Mutating an antibody Fv against a two-domain glycosyltransferase

The target is a two-domain glycosyltransferase from Gammaproteobacteria, possibly just one domain of it: MSNRLSVVMIAKNAADLLPDCLGSVSWADEIIVLDSGSTDNTVELARGLGAQVYTHTDWRGYGIQRQRAQDYATGDWVFDDRYR

The starting Fv (each chain numbered sequentially; H: marks heavy, L: light, and no prefix the target): VH: QVQLVQSGAEVKKPGASVKVSCKASGYTFTSHLMHWVRQAPGQGLEWMGTIIPSTGLTNYAQKFQGRVSMTRDTSTSTVYMELSSLRYEDTAVYYCARDLGTKRSGSISPYFNALDYWGQGTLVTVSS VL: QSVLTQPASVSGSPGQSITISCTGTSSKILKNKPVSWYQQHPGKAPKLMIYENSKRPSGVSSRFSGSKSGNTASLTISGLQAEDEADYYCFSLVGFRTEVFGGGTKLTVL

All structures and binding effects here are computed rather than measured, and may be mistaken.

Candidate 1. H:S105→G ranks about level with the parent, the best design so far. This CDR-H3 serine only grazes V43, and glycine makes no lasting contact, so the side chain seems to contribute little. Elsewhere, H:L57 gains contact with L49. The mutation is not kept.

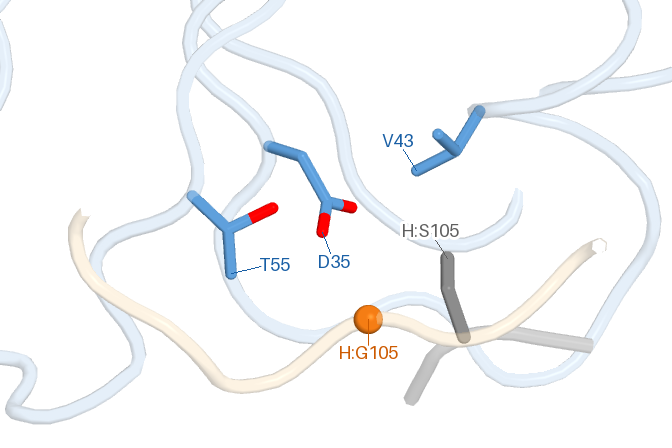
H:S105→G near V43 and T55, with the old side chain gray, the new one orange and target residues blue. Throughout, dashed lines are the polar contacts of just the one model drawn; only those that persist from model to model count as bonds in the text.

Candidate 2. L:F96→L is predicted to impair binding severely. In the parent, this CDR-L3 phenylalanine lies against S26, E30, I31, G50 and A51, and its backbone hydrogen-bonds to that of D29. With leucine, the binder cannot be placed reliably. A smaller, branched side chain probably cannot cover the surface that the flat ring does. Phenylalanine stays.

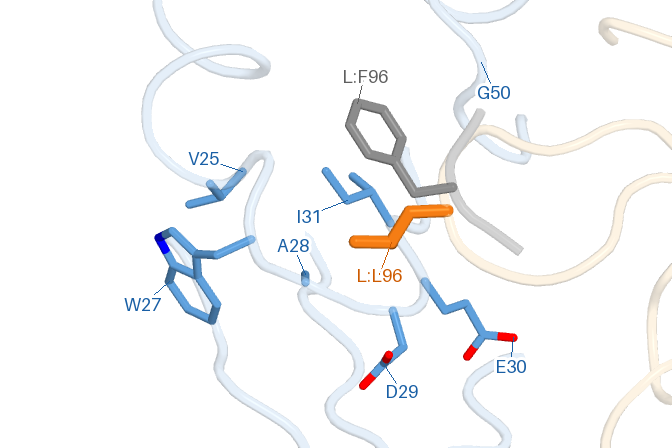
L:F96→L, overlaid on the parent's pose, near D29, E30, I31 and G50.

Candidate 3. With L:F96→M, predicted affinity is far lower. Again no dependable pose emerges, so the new contacts are unknown. Methionine is hydrophobic and more flexible than leucine, which suggests that the site around I31 and G50 needs shape as well as nonpolar character. The parent is unchanged.

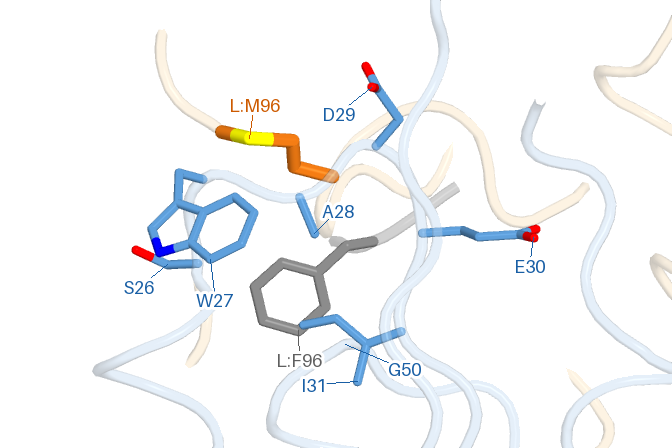
L:F96→M near S26, E30, I31 and G50.

Candidate 4. H:K103→D ranks far higher and becomes the parent. The CDR-H3 lysine rests against E44, whereas aspartate has no stable target contact. The gains lie further along the loop: H:S107 and H:S109 form main-chain hydrogen bonds with T57 and T55, and H:I108 meets H56. Meanwhile L:K28 leaves T74, and L:N32 loses its bond to D71 and its packing against Y72. The charge reversal may act indirectly, favoring a loop shape that pairs with the target's backbone.

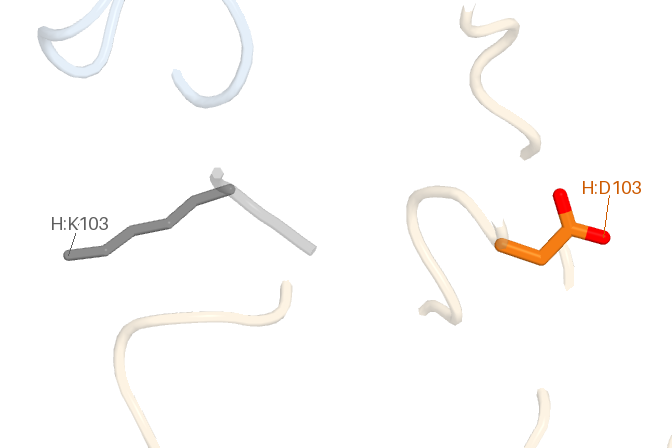
H:K103→D, with the earlier binder overlaid on the new pose.

Candidate 5. H:S54→H underperforms badly in silico and is dropped. The CDR-H2 serine hydrogen-bonds to E44, while histidine only brushes N41 and E44. A small hydroxyl plausibly fits beside this helix where a bulky ring does not. Further away, L:N32 gives up contacts with Q52 and T74 and settles against Y72.

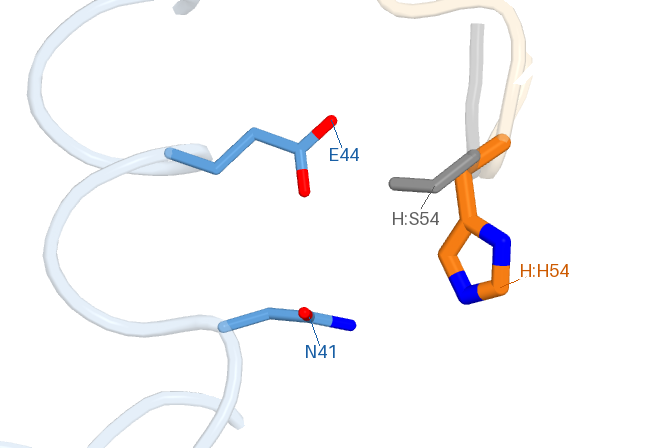
H:S54→H beside N41 and E44.

Candidate 6. L:F96→H + L:R97→K ranks far lower, and neither is kept. The parent has the phenylalanine's broad packing and a main-chain hydrogen bond from L:R97 to G50; the variant has no trustworthy pose. Earlier candidates make the loss of phenylalanine the likelier cause, but this pair cannot separate the effects.

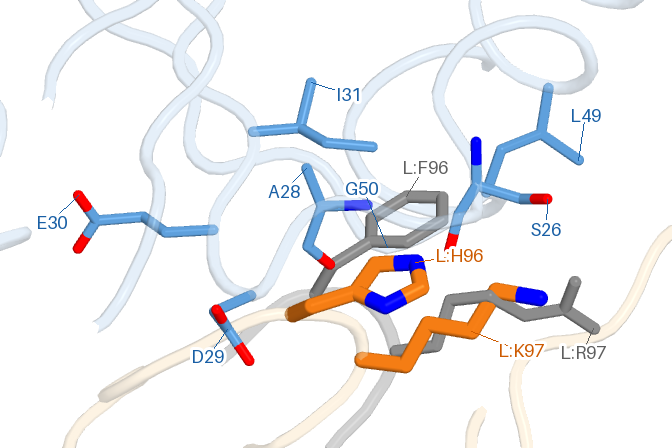
L:F96→H + L:R97→K near S26, D29, I31 and G50.

Candidate 7. H:I108→V + L:N32→S leaves predicted affinity about the same. Valine still reaches H56. In CDR-L1, serine preserves the backbone hydrogen bonds to Q52 and Y54 but loses asparagine's contacts with Y72 and T74, while H:I52 parts from L49. Those lost contacts appear dispensable, unless the mutations offset each other. The parent stands.

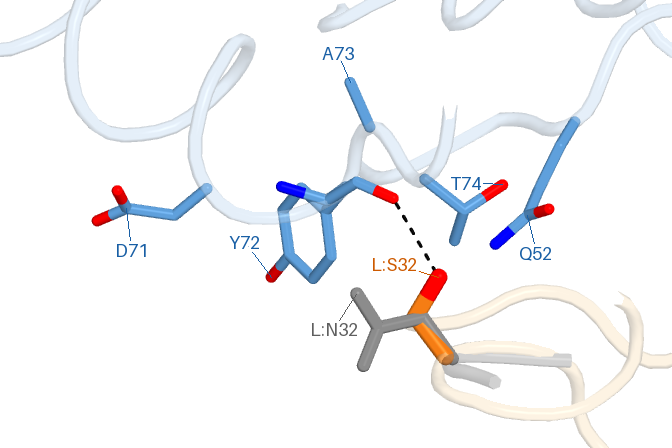
L:N32→S near Q52, Y72 and T74.

Candidate 8. H:P110→A + H:N113→S performs on a par with the parent in silico and is not adopted. Alanine lies against Y54 as proline does, and serine, like asparagine, only skims R47. With the contacts unchanged, neither original CDR-H3 side chain seems essential.

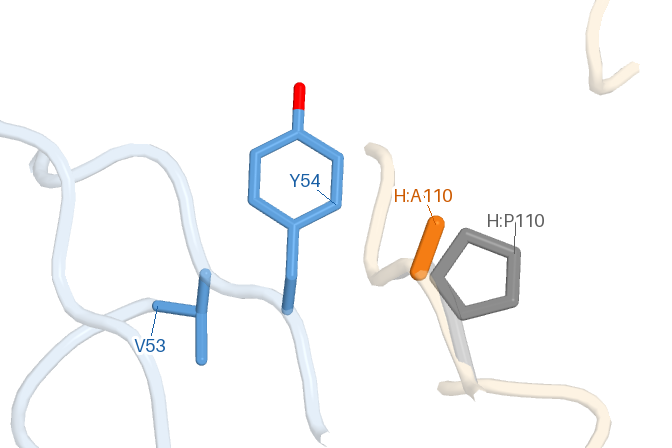
H:P110→A beside V53 and Y54.

Candidate 9. For H:D99→Q + H:N113→Q, predicted affinity is much lower. H:D99 in CDR-H3 forms a salt bridge with R47, which both neutral glutamines scarcely reach. Among other shifts, H:I52 and H:S54 lose E44, while H:L57 picks up P19 and L49. The missing charge pair is a plausible cause, though either mutation could contribute. Both are discarded.

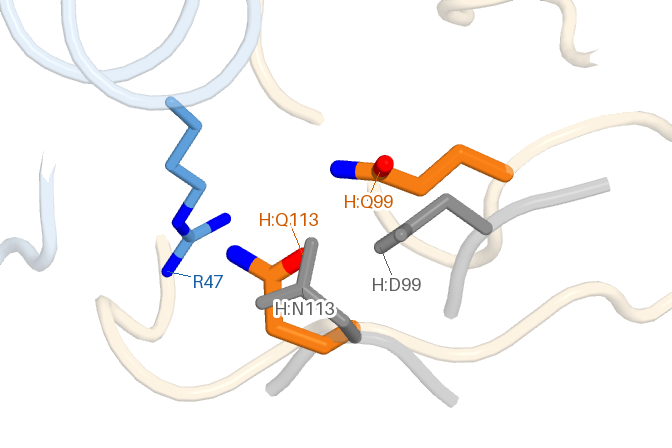
H:D99→Q + H:N113→Q beside R47.

Candidate 10. L:F96→H alone is predicted to impair binding greatly and is rejected. Histidine retains S26, I31 and the main-chain bond to D29, but no longer covers E30, G50 or A51. CDR-H2 also loses its contacts with E44. Aromaticity alone appears insufficient: taken with leucine and methionine, this smaller, more polar ring points to a need for a large, flat, nonpolar group.

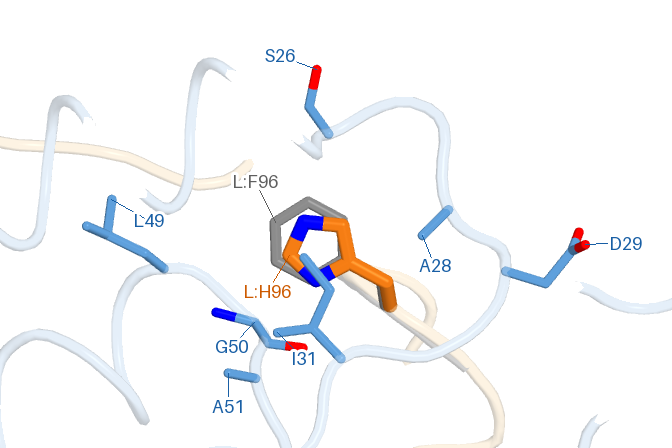
L:F96→H near S26, D29, I31, G50 and A51.

Candidate 11. H:D99→Q alone ranks lower, so aspartate stays. The salt bridge to R47 gives way to a glancing contact, and the hydrogen bonds from H:S54, H:S107 and H:S109 disappear, although some new packing forms elsewhere. The charge pair may therefore help position the heavy-chain loops. The larger drop in candidate 9 suggests that H:N113→Q adds a cost in that pairing.

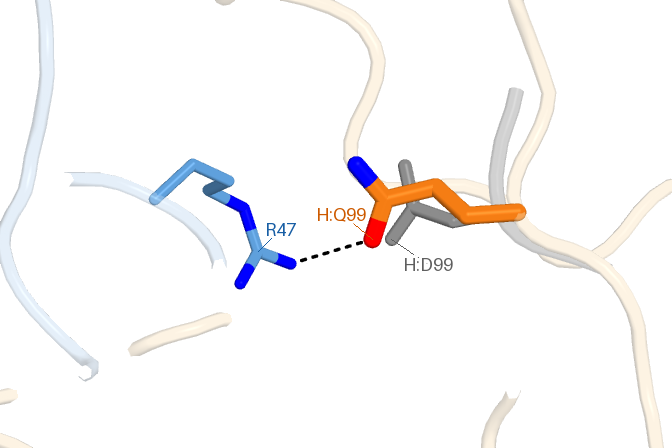
H:D99→Q beside R47.

Candidate 12. H:P110→N is predicted to have little effect on binding, and proline is retained. Asparagine leans on Y54 just as proline and alanine do. This contact appears to tolerate quite different small side chains.

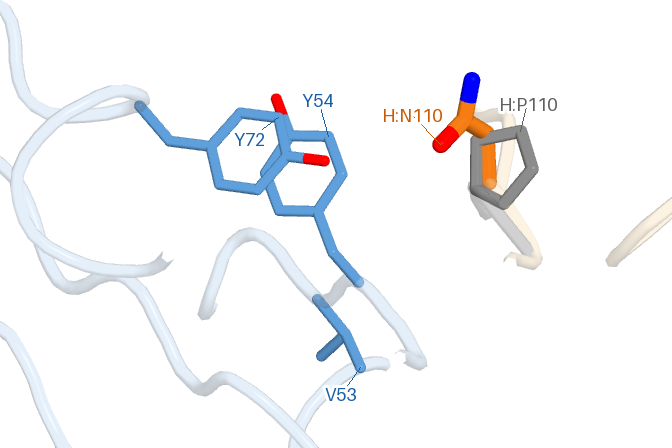
H:P110→N near V53, Y54 and Y72.

Candidate 13. H:S107→P + H:N113→P outperforms the parent in silico, and both carry forward. H:P107 keeps the main-chain pairing with T57 but loses a further hydrogen bond to it, and H:P113 stays at the fringe of R47. H:T102 now meets V43, H:L57 meets L49, and H:Y111 takes over a backbone bond to R47 from H:F112, while L:N32 loses Q52 and T74. Proline restricts backbone rotation and may hold CDR-H3 near its bound shape, but neither mutation can be credited alone.

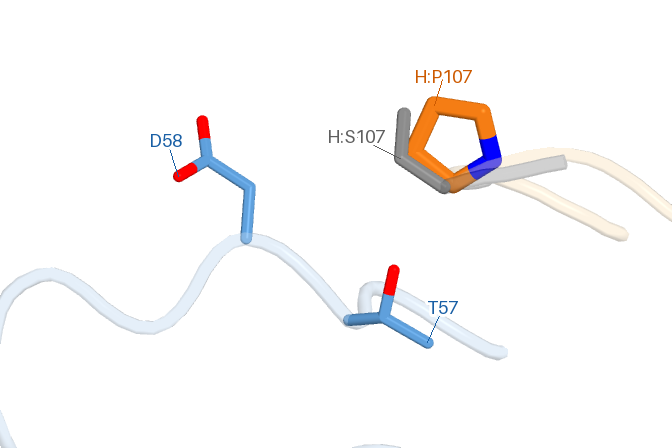
H:S107→P beside T57 and D58.

Candidate 14. H:T102→P is predicted to improve binding and joins the parent. Proline sits against V43 as threonine does, so the contact changes lie elsewhere. H:P113 now presses against R47, and L:E99 in CDR-L3 forms a salt bridge with it, while H:Y111 loses its backbone bond to R47 and its contacts with T55. A stiffer loop may arrange the binder more favorably around the arginine.

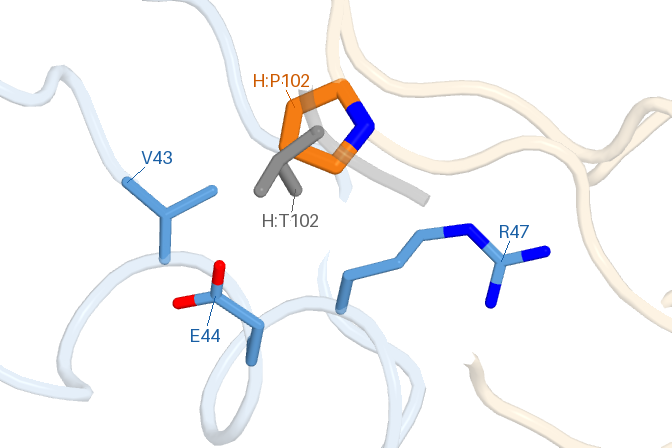
H:T102→P near V43, E44 and R47.

Candidate 15. H:I52→V + H:I108→E ranks about the same and is not kept. In CDR-H2, the shorter valine retains L45 and G48 but loses L49, while H:S54 gains a hydrogen bond to N41 and H:L57 reaches P19. Glutamate contacts H56 as isoleucine and valine do, so a hydrophobic side chain seems optional there.

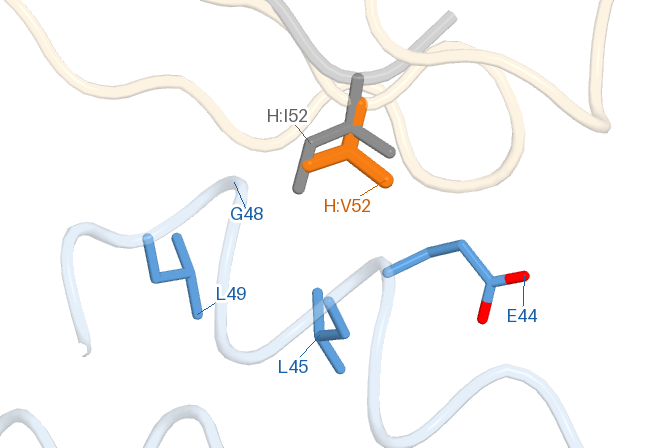
H:I52→V near L45, G48 and L49.

The best design is candidate 14, which carries H:T102→P + H:K103→D + H:S107→P + H:N113→P. It ranks far higher than the start, and its interface is predicted with confidence.

Final sequence: VH: QVQLVQSGAEVKKPGASVKVSCKASGYTFTSHLMHWVRQAPGQGLEWMGTIIPSTGLTNYAQKFQGRVSMTRDTSTSTVYMELSSLRYEDTAVYYCARDLGPDRSGPISPYFPALDYWGQGTLVTVSS VL: QSVLTQPASVSGSPGQSITISCTGTSSKILKNKPVSWYQQHPGKAPKLMIYENSKRPSGVSSRFSGSKSGNTASLTISGLQAEDEADYYCFSLVGFRTEVFGGGTKLTVL

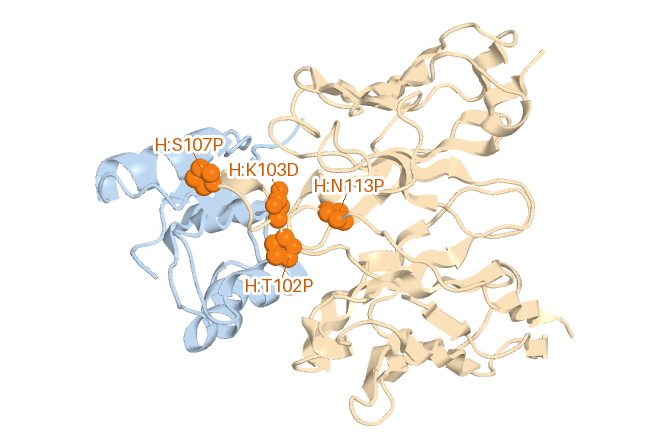
The final complex, with the target pale blue, the binder pale orange and side chains that differ from the start as orange spheres.

For this target, the predictions favor a large, nonpolar aromatic ring at L:F96, lying against the patch around I31 and G50, and a negative charge at H:D99, paired with R47. L:E99 also pairs with R47 in the final model, though it is never mutated. At H:S54, small serine is preferred to histidine.

In CDR-H3, the predictions favor aspartate over lysine at H:103, proline at H:102, and prolines together at H:107 and H:113. These probably shape the loop so that its backbone pairs with V53, T55 and T57. H:I52, H:I108, H:P110 and L:N32 tolerate the substitutions tried, mostly in pairs, without gain. The changes to avoid are leucine, methionine or histidine at L:96, loss of the charge at H:99, and histidine at H:54.